An aspartate sits in a short, acidic loop of the DUF2442 domain-containing protein from Runella, beside a pair of valines and a patch of strand. This surface is the site addressed by a 120-residue nanobody.

Target sequence: MTQLQGYIGIQPTIKKIGFTSGGKMSVEFLDGRKIVTPLNRFPSIEKLSAQQRKAWQIIDGIMFSFVDCDEVYHISQLLGKDEFEK

Starting nanobody: EVQLVESGGGLVQAGGSLRLSCAASGFTISNAVAYWYRQAPGKEREWVAAIFRSGNTIYADSVKGRFTISRDNSKNTVYLQMNSLKPEDTAVYYCNVAFRISLGTRETYWGQGTQVTVSS

Modelled complex:
């Protein structure tokens, strides 16, 4: 049997949300992976103050929001897929 | 101290309706984002709905069109109106709130849960 490599079968679960000095958002996962993304495609996050950005909430391990932001974001949006439809 | 008390759960036939309440004390509900979650037997807890400080709402796909989250600031209470209930909606329902105290500190609190059972 061939052993699997990479993160095949390992659910990406959010550990925390952070922000870099260059104005990018970092999403860190429990398994050690981290995605760093510019905020120009996330205007509702981009407009938050530094203090408002600290008040993030993790939802179901795969989504996040901020107290001062009217949006819920899915981790797949960081990789180009929209999981939310109205 | 901060407390959240859910009520309004019960037994209802499929197709029926229930209205859940989450009464808040120790803080002002309009300063918080409020959520409803549910946990069915043998399953992980899952998010159902959110109401933001602005009053905007968002729903999980499984409940869109059937459930409505709302807030009454004069009663310091968040509601979940559940219509067209299905047996798969059977779960313990929890309210959860998040708010900032002082710039940079987030507080989050959970209620005890209320049981909803939908019979066919």
């Amino acid at each position: 049997m061939t052993q699997l490599q990479g993160y095949i079968g390992i659910q990406p679960t959010i550990k925390k949300i952070g922000f870099t000095s260059g104005g990018k958002m970092s999403v860190e996962f429990l398994d050690g992976r981290k995605i760093v993304t510019p905020l120009n495609r996330f205007p509702s996050i981009e407009k938050l103050s530094a203090q408002q950005r600290k008040a993030w909430q993790i939802i179901d391990g795969i989504m996040f929001s901020f107290v001062d932001c009217d949006e819920v974001y899915h981790i797949s949006q960081l990789l180009g897929k929209d999981e939310f439809e109205k | 101290e901060v407390q959240l008390v859910e009520s309004g759960g019960g037994l209802v036939q499929a197709g029926g309706s229930l209205r859940l309440s989450c009464a808040a004390s120790g803080f002002t509900i309009s300063n918080a984002v409020a959520y409803w979650y549910r946990q069915a037997p043998g399953k992980e807890r899952e998010w159902v709905a959110a109401i933001f400080r602005s009053g905007n709402t968002i729903y999980a796909d499984s409940v869109k069109g059937r459930f409505t989250i709302s807030r009454d600031n004069s009663k310091n209470t968040v509601y979940l109106q559940m219509n067209s209930l299905k047996p798969e909606d059977t779960a313990v329902y929890y309210c959860n709130v998040a708010f900032r105290i002082s710039l940079g500190t987030r507080e989050t609190y959970w209620g005890q849960g209320t049981q909803v059972t939908v019979s066919s």

Every structure and binding effect here comes from computational prediction, not experiment. Numbering runs sequentially along each chain rather than following an antibody scheme.

The aspartate is target D70, which accepts hydrogen bonds from S54 and N56 in the nanobody's CDR2. Nearby target D68 forms salt bridges with nanobody R53 and R100, while framework W47 rests on target I59 and M63. Each trial alters the current lead, initially this starting design, and all substitutions are in the nanobody.

## Trial 1

Problem: Evaluate how F52K, S54N and T108S affect the binder compared with the current lead.

Solution: The variant probably underperforms it by a wide margin, and no reliable complex emerges. In CDR2, F52 lies against target C69, D70 and V72, and S54 hydrogen-bonds to D70; T108 in CDR3 only grazes target Q57. Lysine may suit the partly nonpolar patch poorly, though its effect is not isolated.

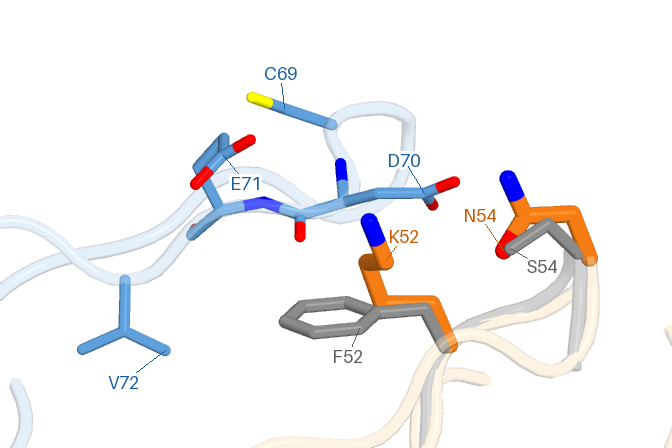
F52K and S54N overlaid on the lead's pose near target C69 to V72, with old side chains gray, new ones orange and target residues blue. Each close-up shows one of several predicted models, with close polar atoms joined by dashes; the description keeps to bonds found in a majority of the models.

## Trial 2

Problem: What is the effect of V33I and S54D on binding?

Solution: Negative, and strongly so in the prediction, which leaves the pose uncertain. V33 in CDR1 rests on target V67, where isoleucine adds bulk. Aspartate at 54 replaces a hydrogen-bond donor with a negative charge that plausibly repels target D70.

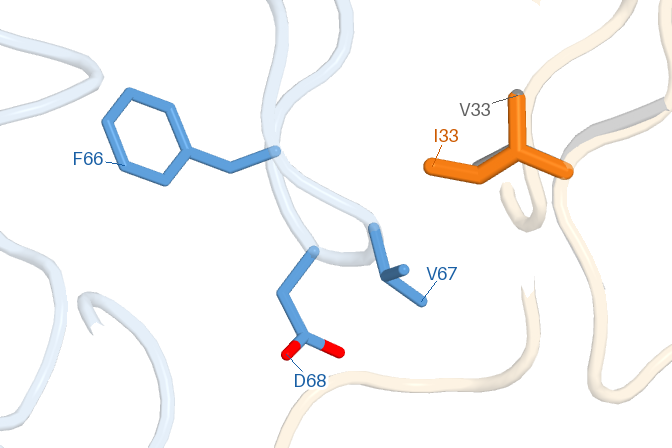
V33I overlaid near target F66, V67 and D68.

## Trial 3

Problem: Does the N31L, F52E variant enhance binding?

Solution: No, it is predicted to reduce binding, with no dependable pose. N31 in CDR1 only brushes target V67. The likelier cause is glutamate at 52, which removes the ring against target V72 and brings another acid toward D70.

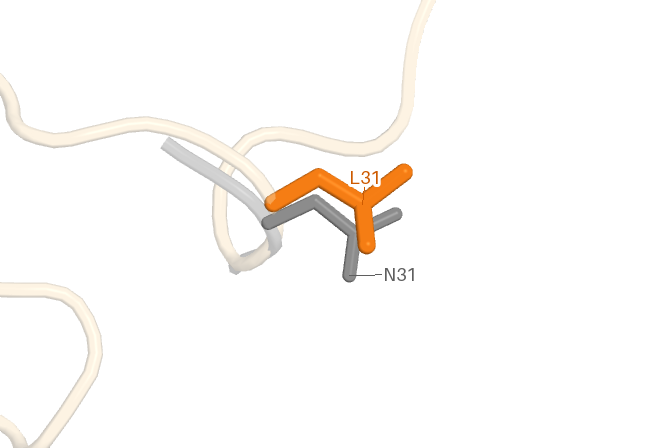
N31L overlaid, with no target residue close enough to draw.

## Trial 4

Problem: How do Y35R and R106K compare with the current lead?

Solution: The variant probably falls far short, and its placement is unresolved. Y35 in CDR1 lies against target Q57 and I59 and hydrogen-bonds to S65. R106 in CDR3 contacts target A55 and W56, bonding to the latter's backbone. Lysine keeps that charge, whereas arginine at 35 introduces one beside a hydrophobic isoleucine, possibly the greater cost.

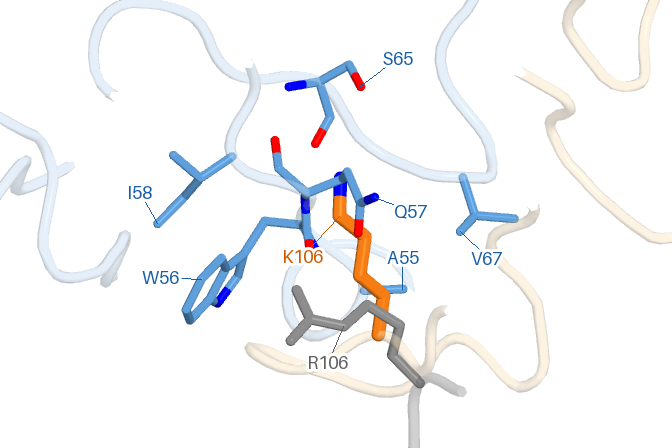
R106K overlaid near target A55, W56 and Q57.

## Trial 5

Problem: What is the effect of Y35A and G104Q?

Solution: Negative: the predicted loss is large, and no convincing complex forms. G104 in CDR3 only skims target Q51 and K54. Alanine at 35 removes both ring and hydroxyl, so lost contact with the target strands is a reasonable suspect.

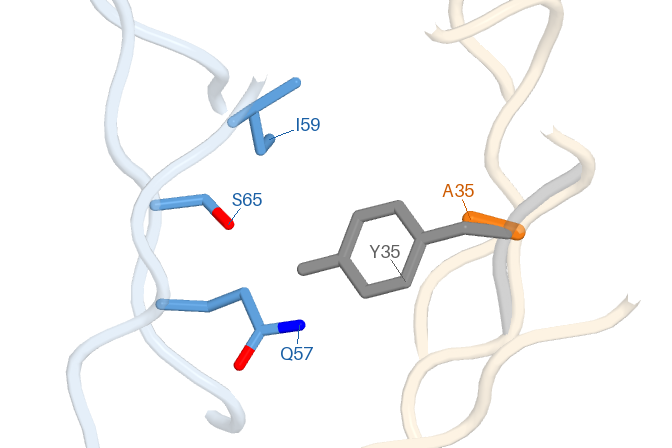
Y35A overlaid near target Q57, I59 and S65.

## Trial 6

Problem: Does the V33L, S54H variant improve binding?

Solution: No, binding is expected to drop sharply, and the pose is unreliable. Both substitutions enlarge small side chains, one facing target V67 and the other hydrogen-bonded to target D70. Crowding at either spot could be responsible.

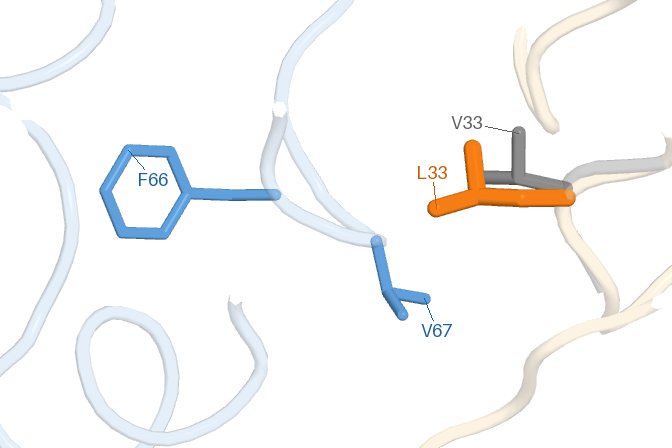
V33L overlaid near target F66 and V67.

## Trial 7

Problem: Evaluate V33F, L103Y and R106M against the current lead.

Solution: The variant probably does far worse, again without a trustworthy pose. Phenylalanine puts a large ring where valine meets target V67, and methionine cannot reproduce R106's hydrogen bond to the target W56 backbone. L103 in CDR3 is marginal, just reaching target Q51. Bulk at 33 is one possible explanation.

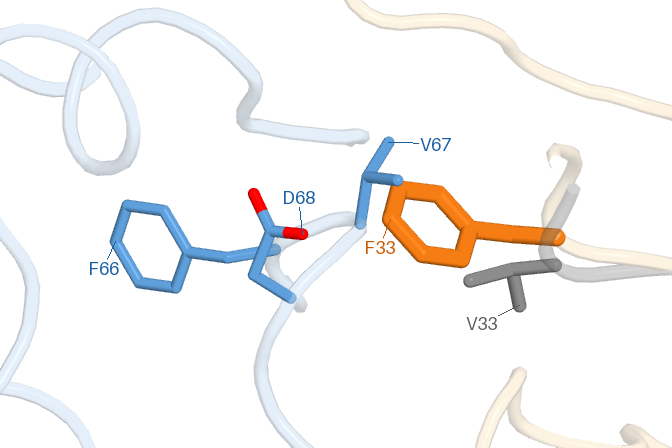
V33F overlaid near target F66, V67 and D68.

## Trial 8

Problem: How do F52M, R53K and I58Y affect binding?

Solution: Negatively, according to the prediction, which cannot place the variant with confidence. These CDR2 residues line the target loop: F52 and I58 meet V72, while R53 contacts V67 and pairs with D68. The substitutions broadly preserve nonpolar contact and charge, so the old contacts do not explain the loss.

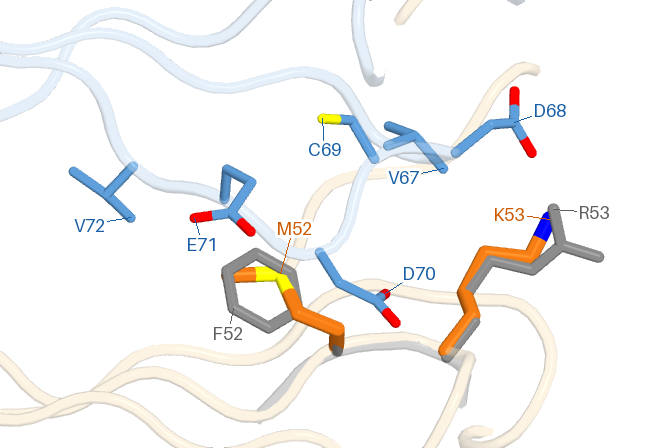
F52M and R53K overlaid near target V67 to V72.

## Trial 9

Problem: Does the N56R, I58Y variant enhance binding?

Solution: Yes, predicted binding improves greatly, and this becomes the current lead. R56 gives up asparagine's hydrogen bond to target D70 but still lies against it and forms a salt bridge with target E71. Y58 keeps isoleucine's contact with target V72, extends onto E71, and hydrogen-bonds to E71 and the D70 backbone. Nanobody F52 also reaches target S65.

A positive charge and a ring bearing a donor both seem suited to this acidic loop, although the credit cannot be divided.

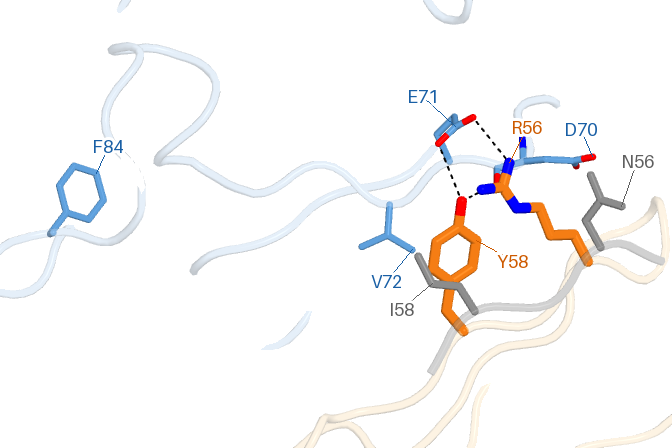
I58Y and N56R with target D70, E71, V72 and F84.

## Trial 10

Problem: How do R53N and R56I fare against the current lead?

Solution: The variant probably underperforms it badly, with no credible pose. Neither replacement can keep its arginine's salt bridge, from 53 to target D68 or from 56 to target E71. Removing both charges from an acidic surface is the likely cost.

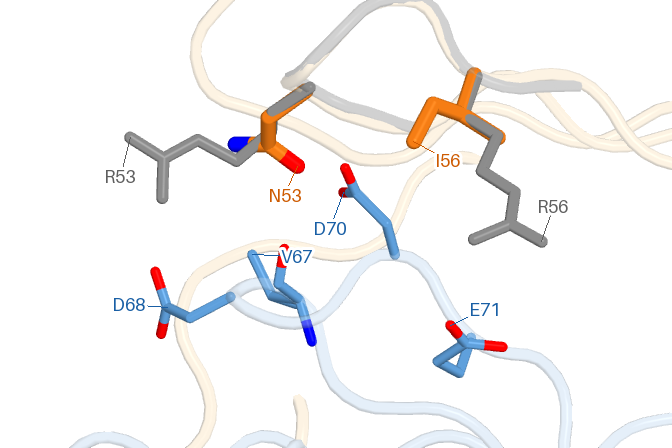
R56I and R53N overlaid near target V67, D68, D70 and E71.

## Trial 11

Problem: What is the effect of F52M, T105G and R106A?

Solution: Positive, as modelled, and all three carry forward into the current lead. M52 retains contact with target D70 and V72 but leaves S65 and C69. In CDR3, G105 grazes target Q51, K54 and A55, where threonine made no stable contact. A106 keeps target A55 but loses W56. Nanobody Y35 also loses its bond to target S65, and R56 its close contact with D70.

These mostly lost contacts do not explain the gain; smaller side chains may let CDR3 settle better. F52M also appears in the weaker trial 8 variant, so context seems to matter.

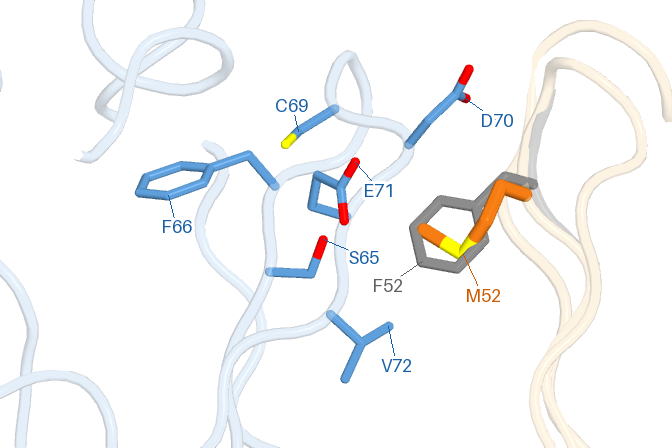
F52M with target S65, C69, D70 and V72.

## Trial 12

Problem: Does the S54G, T108N variant strengthen binding?

Solution: No, predicted binding is essentially unaltered, and the lead stays. Glycine bonds to target D70 through its backbone, apparently standing in for serine's hydroxyl. N108 turns a glancing contact with target Q57 into a hydrogen bond, and nanobody Y35 bonds there too, but nanobody A98 loses contact with Q57.

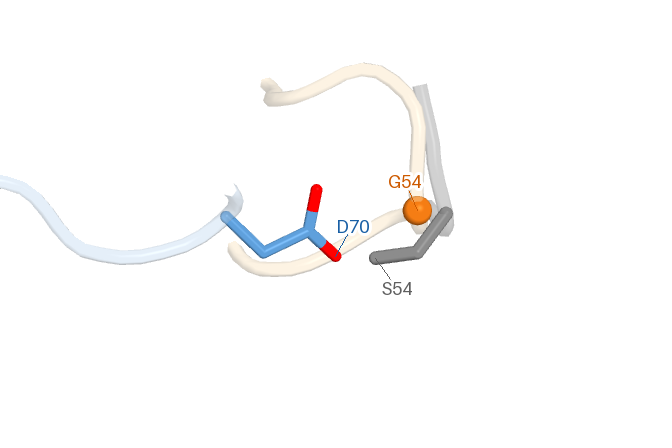
S54G with target D70.

## Trial 13

Problem: Evaluate how S54G and R56N compare with the current lead.

Solution: The variant probably matches it and is not adopted. Position 56 loses its salt bridge to target E71, and nanobody Y58 stops lying against that residue. Instead, N56 and the nanobody backbone at G54 and G55 hydrogen-bond to target D70. This network may compensate, suggesting that arginine is dispensable here.

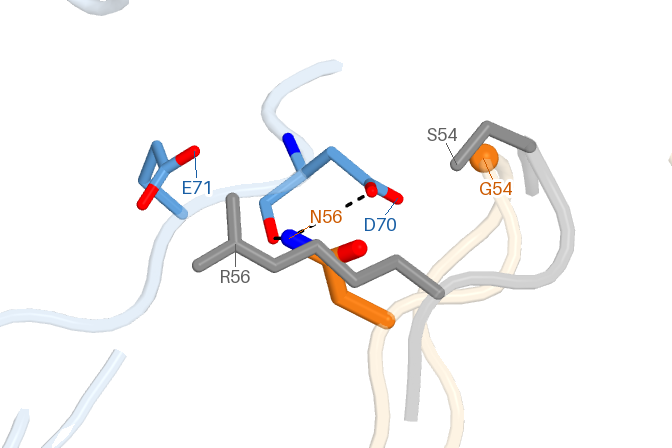
R56N and S54G with target D70 and E71.

## Trial 14

Problem: What do L103S and T108N do to binding?

Solution: The predicted effect is neutral, so the lead stands. Serine abandons leucine's faint contacts with target Q51 and K54. N108 again hydrogen-bonds to target Q57 while nanobody A98 loses contact there. Neither change seems to matter much.

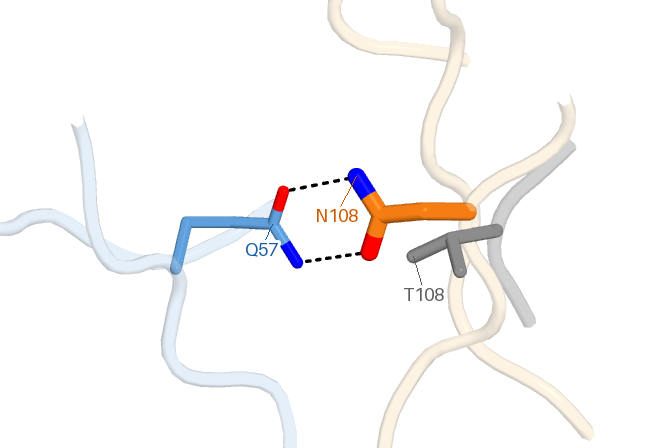
T108N with target Q57.

## Trial 15

Problem: Does the R100Y, T108Y variant enhance binding?

Solution: No, it is expected to reduce binding greatly. R100 in CDR3 spans target Q52, A55 and V67 and forms a salt bridge with D68. Y100 meets only target Q51 and V67. Y108 settles against target Q57 and nanobody Y58 reaches target F84, but these additions apparently cannot make up for the lost charge pair.

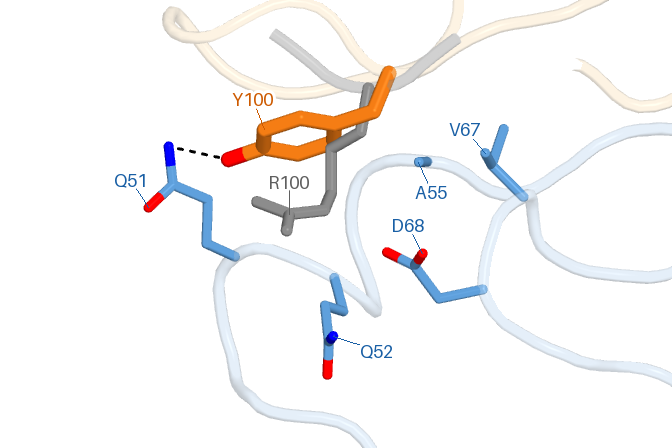
R100Y with target Q51, Q52, A55, V67 and D68.

## Trial 16

Problem: How do V33I, S54I and S102R measure up to the current lead?

Solution: The variant probably underperforms it. I33 still contacts target V67, and position 102 in CDR3 only grazes target Q51 either way. I54 lies against target D70 without serine's hydrogen bond, a plausible penalty beside a carboxylate. Nanobody W47 also loses its backbone bond to target D60, though that happens without cost in trial 13.

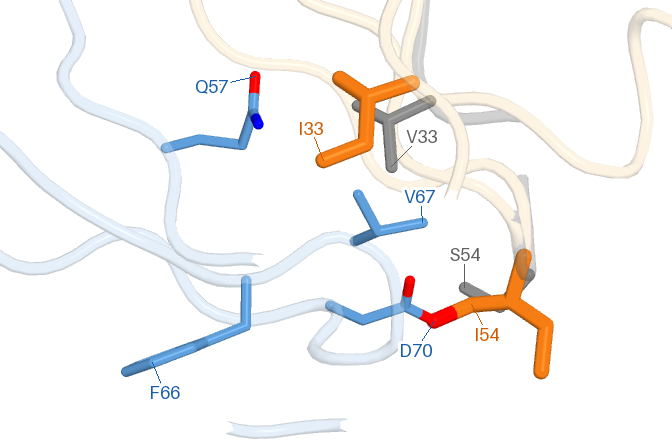
V33I and S54I with target Q57, F66, V67 and D70.

## Trial 17

Problem: What is the effect of R53K, S54G and R56N?

Solution: Neutral in the prediction, leaving the lead in place. K53 keeps the salt bridge to target D68 but loses V67, and nanobody V33 shifts from target V67 to Q57. G54 and N56 again hydrogen-bond to target D70 as the E71 salt bridge disappears. Only R53K separates this variant from trial 13, so lysine appears to serve as well as arginine here.

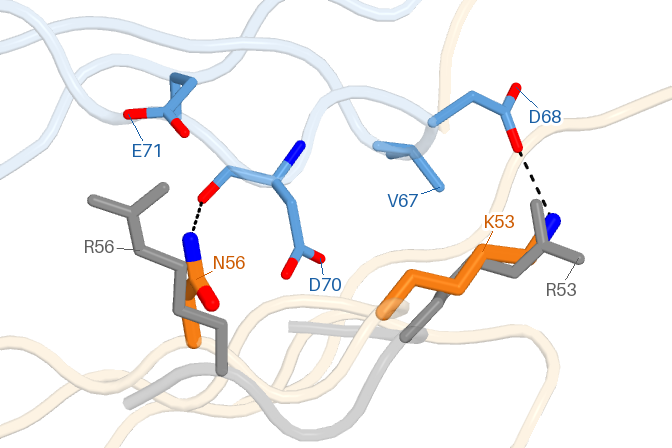
R56N and R53K with target V67, D68, D70 and E71.

## What the target wants

The best design is the trial 11 lead, carrying F52M, N56R, I58Y, T105G and R106A. It is predicted to bind far better than the start, with a confidently modelled interface.

Final nanobody: EVQLVESGGGLVQAGGSLRLSCAASGFTISNAVAYWYRQAPGKEREWVAAIMRSGRTYYADSVKGRFTISRDNSKNTVYLQMNSLKPEDTAVYYCNVAFRISLGGAETYWGQGTQVTVSS

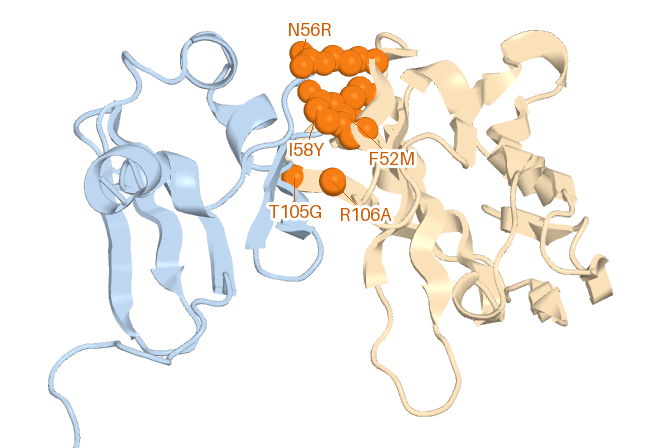
The final complex, with the target pale blue, the nanobody pale orange and side chains that differ from the start as orange spheres.

The predictions favor positive charges and hydrogen-bond donors around the target's acidic loop. Target D68 is served by nanobody R100 and by arginine or lysine at 53. Target D70 suits a small residue at 54, either serine or glycine. Nanobody Y58 lies along target D70 to V72 and bonds to the backbone, accompanied by R56 reaching for E71, or by N56 paired with G54.

Nonpolar contacts complete the favored interface: nanobody methionine or phenylalanine at 52 against target V72, V33 against V67, Y35 against I59, and W47, never varied, against I59 and M63. Small residues at nanobody 105 and 106, near target A55, accompany a predicted gain.

The predictions disfavor nanobody variants with a charge at 52, anything larger than valine at 33 or serine at 54, a replacement for Y35, or a lost salt bridge to target D68. Each of these appears only alongside other substitutions, so the individual warnings remain inferences.